# Refining a minibinder against a streptococcal MutR regulator

Our target was a positive transcriptional regulator of the MutR family from Streptococcus.

The target sequence, possibly a single domain: MLLNGFLASIECEEFTNAYYFKGVIKEHFYKENETYFRIVYLWAEGLLDSKQGRVKEGQKKMEDAVRIFEMLGCNKSAEYYRKTTDA

The starting minibinder: SVEEEIEKLKRARDKFLAYKESGQKKEAEEALDAIRGYFGPVIFDLLLELADMEEEIEELEEEEREEREKEFEKRRKEVIKLMSLLEEIVNQ

All structures and effects described here were computed from models, not measured in the laboratory.

## Round 1: E54Q+I80V

We began with E54Q+I80V, which helped predicted binding and gave us a new parent sequence. On binder helix 2, E54 had formed a salt bridge with target R67, and glutamine kept that partner through a hydrogen bond. On helix 3, V80 brushed target L72, where isoleucine had made no lasting contact. Binder P41 lost its packing against target R38, so the contacts offered no obvious explanation.

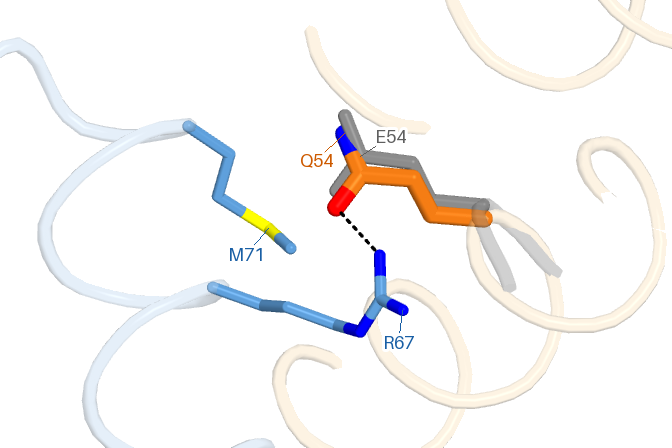
E54Q beside target R67 and M71, with the old side chain gray, the new one orange and target residues blue. Each close-up shows one of several predicted models, with close polar atoms joined by dashes; the description keeps to bonds found in a majority of the models.

## Round 2: L47K+E55M

For L47K+E55M, predicted binding strength shrank sharply, and the parent sequence stayed. On helix 2, binder L47 had rested against target I68 and L72, while E55 had paired with target K60. The variant could not be placed reliably. Putting a charge against greasy side chains may have been costly, as may removing the salt bridge.

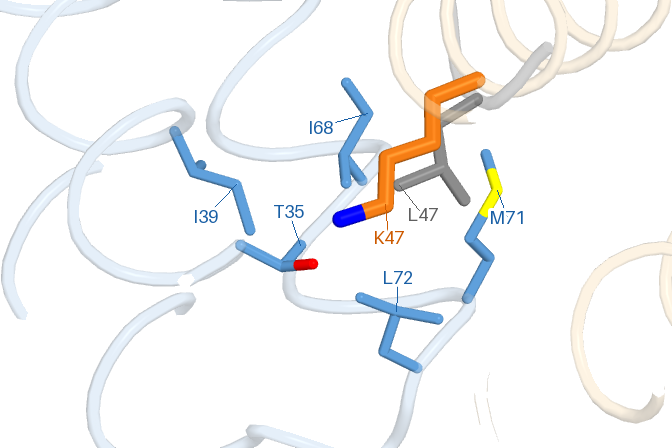
L47K laid onto the earlier pose, near target I68, M71 and L72.

## Round 3: F44M+V90S

With F44M+V90S, predicted affinity improved, and both substitutions entered the parent sequence. On helix 2, methionine covered the same target residues as phenylalanine: R38, I39 and L42. Near the end of helix 3, S90 gained a hydrogen bond to target N33, where valine had lacked a regular partner. Either the more flexible side chain or the new bond could have been responsible.

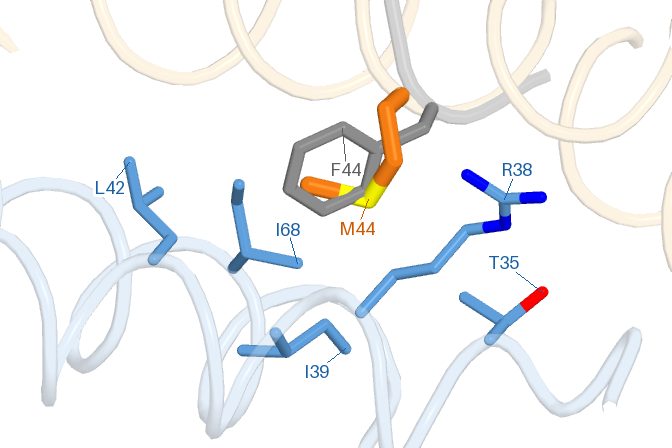
F44M among target R38, I39 and L42.

## Round 4: L47F+F72M

Following L47F+F72M, the modelled complex was far less stable, and the pair was dropped. The binder sat differently, with F47 meeting target D64 and I68 instead of I68 and L72. On helix 3, M72 lost the contact that phenylalanine had made with target M71. Perhaps a ring fitted poorly at one site and was missed at the other.

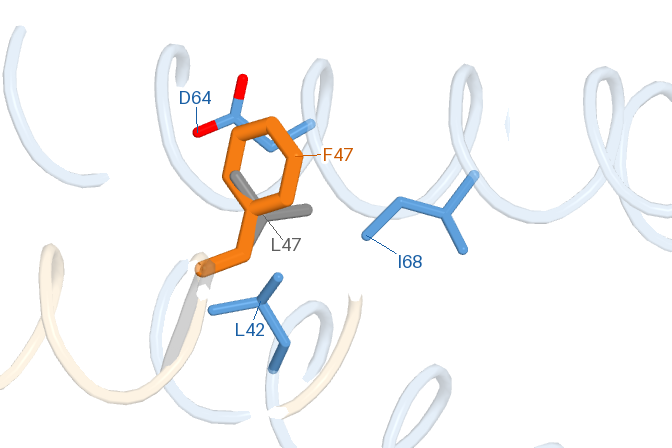
L47F near target L42, D64 and I68, with the old binder laid onto the new pose.

## Round 5: L47V+L50V

The L47V+L50V change badly hurt predicted binding and was discarded. These helix 2 leucines had covered target I68, L72 and M71, and without them no convincing arrangement emerged. Valine is shorter and less comfortable in a helix, so both reach and helix stability may have suffered.

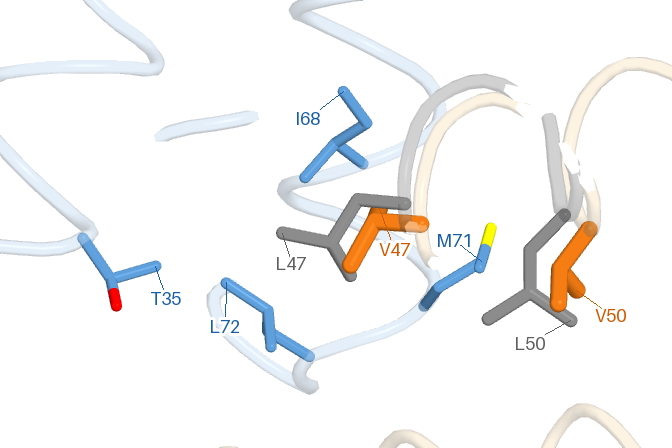
L47V+L50V with target I68, M71 and L72.

## Round 6: L47I+L48Y

For L47I+L48Y, computed binding strength fell steeply, leaving the parent sequence in place. Binder L47 had contacted target I68 and L72, and its neighbour L48 had lain against target D64 and I68. The variant's placement was uncertain. Isoleucine branches closer to the backbone and tyrosine is bulkier, so either might have spoiled the fit.

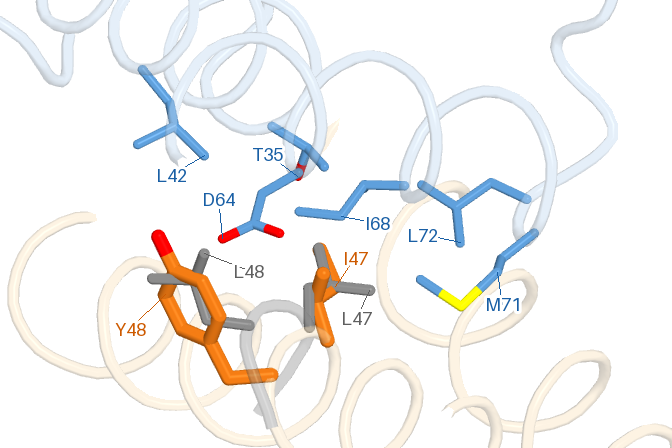
L47I+L48Y with target D64, I68 and L72.

## Round 7: D33S+L47M

Predicted affinity for D33S+L47M was compromised, and neither helix 2 substitution was kept. Binder M47 retained target I68 and L72 and added T35, while S33 grazed target Y30, where aspartate had made no consistent contact. Notice that touching more of the target did not make a better design.

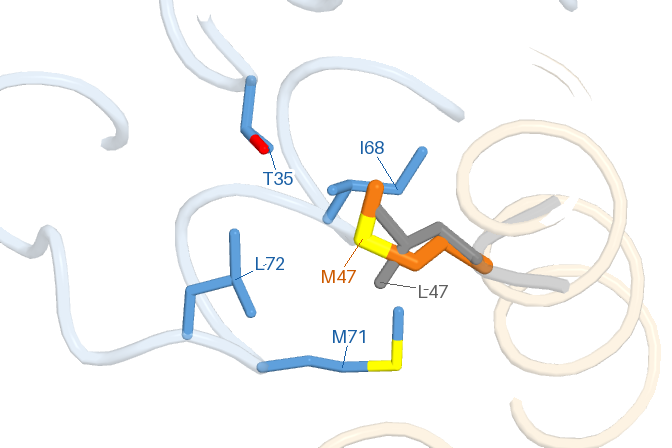
L47M beside target T35, I68 and L72.

## Round 8: R36K+G40V

Following R36K+G40V, the modelled complex was about equally stable, so the parent sequence stood. On helix 2, R36 had leaned on target N33, whereas lysine only skimmed target Y30. Valine at binder position 40 turned glycine's faint contact with target R38 into real packing. A loss and a gain may have cancelled, or neither mattered much.

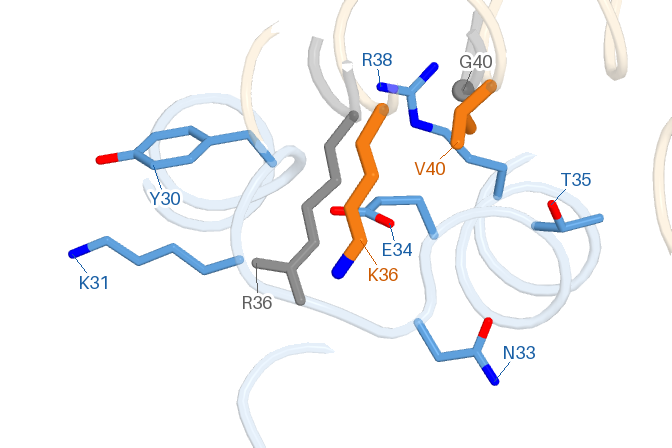
R36K+G40V near target Y30, N33 and R38.

## Round 9: L48R+M83S

The L48R+M83S change was roughly neutral for predicted binding and was not adopted. Binder R48 exchanged leucine's packing against target D64 and I68 for a salt bridge to D64 and contact with L42. On helix 3, M83 had touched target T35 and L72, whereas serine hydrogen-bonded to T35. Binder S90 also settled against target N33. The new interactions plausibly offset the lost packing.

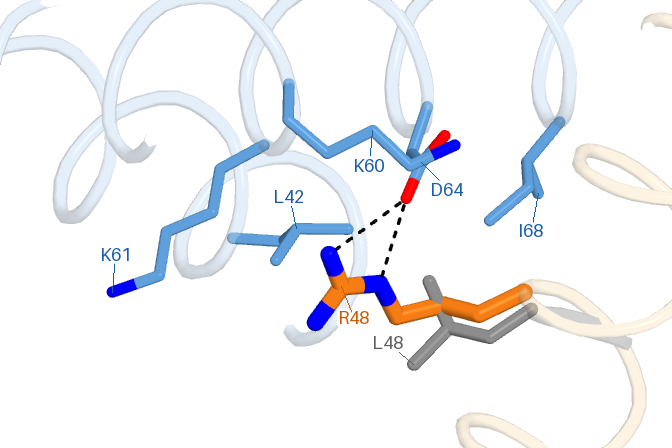
L48R with target L42, D64 and I68.

## Round 10: L47M+L86Q

For L47M+L86Q, expected binding strength shrank, and the pair was set aside. Binder M47 again added target T35 to I68 and L72, while position 86 on helix 3 hardly reached target N33 before or after. Two setbacks sharing L47M suggested that leucine's shape suited this spot better, although methionine was never tested alone.

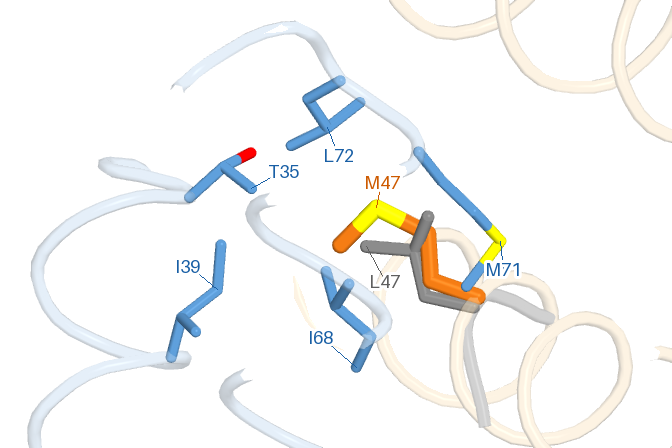
L47M among target T35, I39, I68 and L72.

## Round 11: L47A+L50S

Predicted affinity for L47A+L50S was severely compromised, and the parent sequence remained. Binder A47 still reached target I68 but lost L72, and S50 kept the contact with target M71 using a small, polar side chain. Hydrogen bonds also disappeared from binder Q54 to target R67 and from binder R76 to the backbone of target M71. Trimming the leucines probably loosened their surroundings.

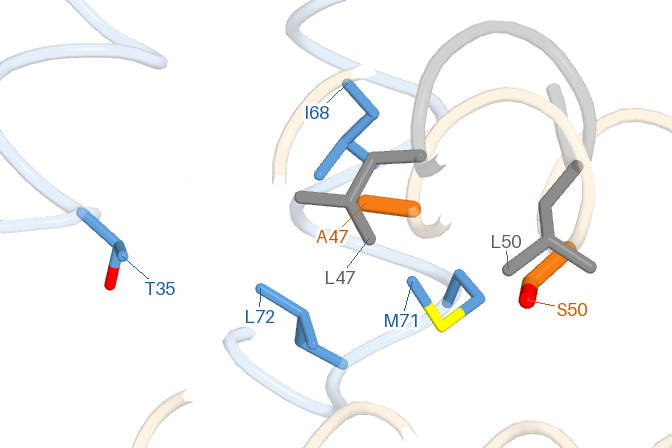
L47A+L50S facing target I68, M71 and L72.

## Round 12: E21S+M83N

Following E21S+M83N, the modelled complex was more stable, and this variant became the parent sequence. Binder N83 gave up methionine's contact with target L72 but both packed against and hydrogen-bonded to target T35, whose hydroxyl suits an amide partner. Binder R36 lost its contact with target N33. Position 21 on helix 1 had no persistent target contact either way, making N83 the likelier, though unproven, contributor.

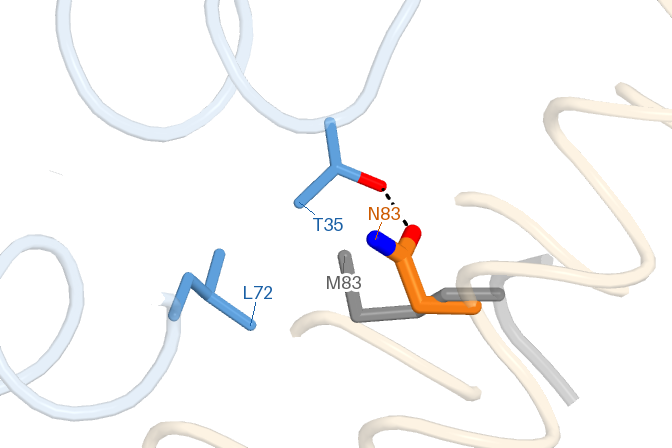
M83N beside target T35 and L72.

## Round 13: I43V+A51M

The I43V+A51M change greatly hurt predicted binding and was rejected. On helix 2, position 43 remained at the edge of target T35, while M51 added target M71 to alanine's partners, D64 and R67. Binder P41, V80 and N83 gained packing, but L48 came away from target D64 and I68, and binder D52 lost its salt bridge to target K60. The longer side chain may have wedged this region apart.

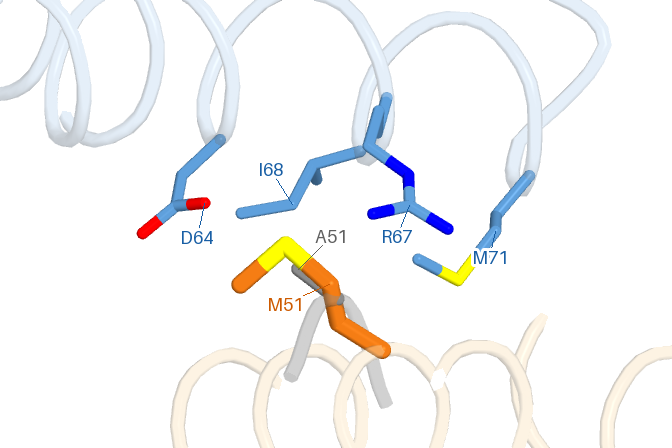
A51M with target D64, R67 and M71.

## Round 14: L47V+E55F

For L47V+E55F, predicted binding strength dropped heavily, and the parent sequence was retained. There was no dependable structure to inspect. Valine may have covered target I68 and L72 less well than leucine. Replacing binder E55 removed a negative charge near target E63 and D64, but also ruled out its salt bridge with target K60.

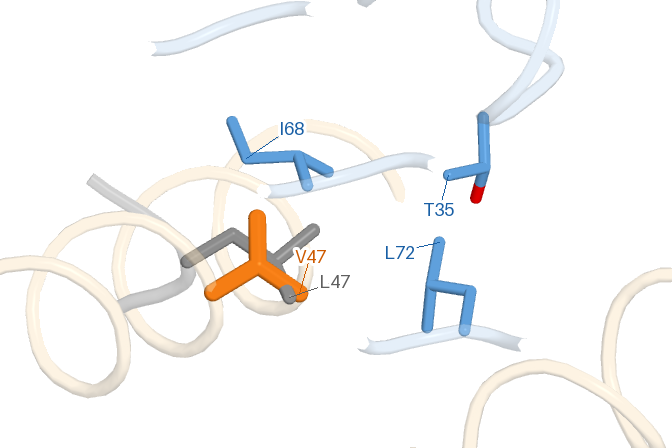
L47V near target T35, I68 and L72.

## Round 15: M44I+L48F

Computed affinity for M44I+L48F was much poorer, so the pair went no further. Binder M44 had lain against target R38 and I39, and L48 against target D64 and I68. The variant found no trustworthy placement, so a poor fit of the branched isoleucine or the rigid ring remained only a guess.

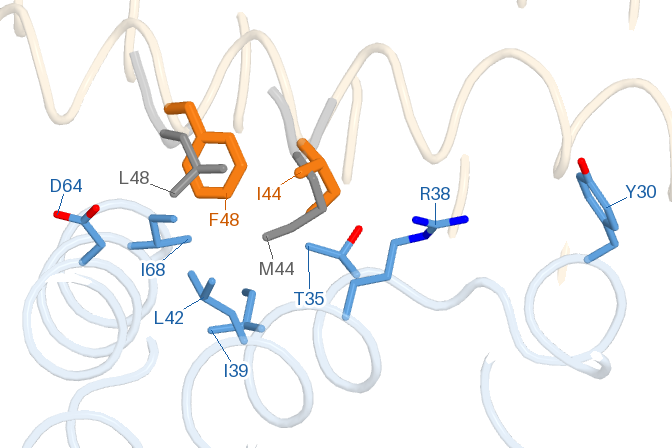
M44I+L48F with target R38, I39, D64 and I68.

## Round 16: G37Q+V80W

Following G37Q+V80W, the predicted complex was far less stable, and both substitutions were dropped. On helix 2, Q37 rested on target Y30, where glycine had grazed target K31. Binder W80 pressed against target L72, where valine had only brushed M71 and L72. Meanwhile, binder R76 lost both its packing and its hydrogen bond with target M71, possibly displaced by the large ring one turn away.

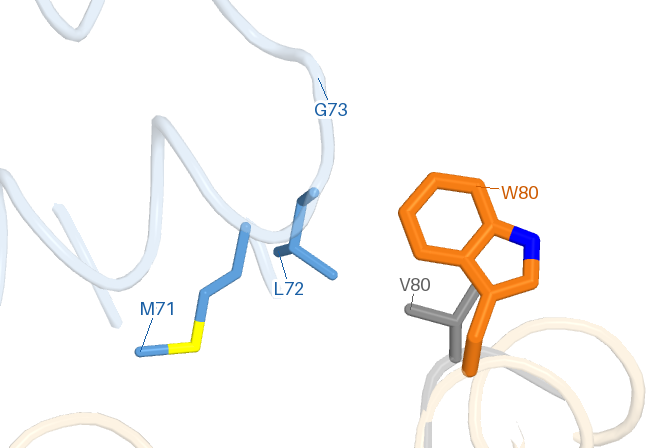
V80W beside target M71, L72 and G73.

## Round 17: M44Y+L48Q

The M44Y+L48Q change hurt predicted binding severely and was not kept. Binder Y44 added target L42 to R38 and I39, but Q48 only skimmed target L42, D64 and I68, losing leucine's packing on the latter two. That loss, or tyrosine's bulk, may have outweighed the contacts gained by binder R36, Q54 and L86.

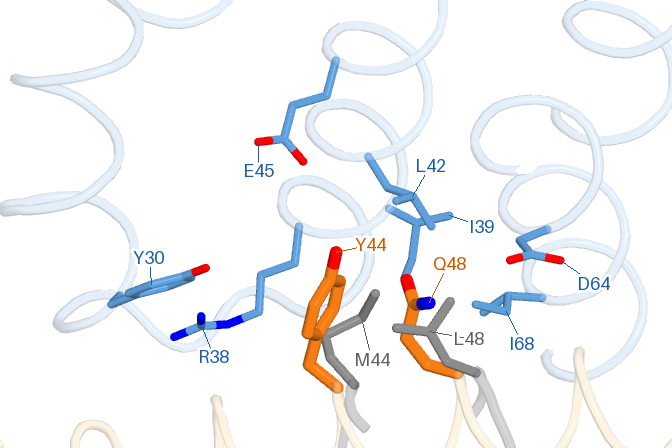
M44Y+L48Q among target R38, I39, L42, D64 and I68.

## The final design and what the predictions favored

The best design came from round 12 and carried E21S+F44M+E54Q+I80V+M83N+V90S. It was predicted to bind far better than the start, with a confidently modelled interface.

Its sequence: SVEEEIEKLKRARDKFLAYKSSGQKKEAEEALDAIRGYFGPVIMDLLLELADMQEEIEELEEEEREEREKEFEKRRKEVVKLNSLLEEISNQ

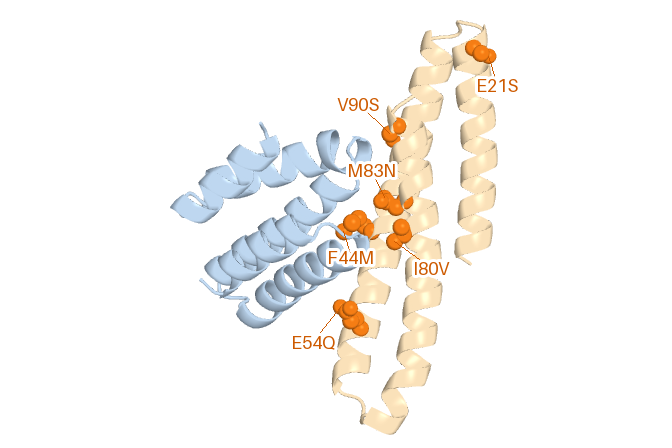
The final complex, with the target pale blue, the binder pale orange and side chains that differ from the start as orange spheres.

So what did this target want? The predictions favored a hydrophobic face on binder helix 2: L47 against target I68 and L72, L48 against target D64 and I68, L50 against target M71, and flexible M44 against target R38 and I39. Small A51 fitted close to target D64 and R67.

Around that face, they favored polar partners, with binder D52 and E55 pairing with target K60, and binder Q54 and E58 with target R67. From helix 3, F72 and R76 held target M71, while N83 hydrogen-bonded to target T35.

Since substitutions always came in pairs, the cautions were inferences. Every variant that replaced binder L47 fared worse, methionine least severely. Position 48 tolerated arginine, which found a salt bridge, whereas variants with tyrosine, phenylalanine or glutamine there did poorly. Overall, the predictions favored keeping leucine at 47 and avoiding bulk at 51 and 80, where new contacts came with the loss of established ones.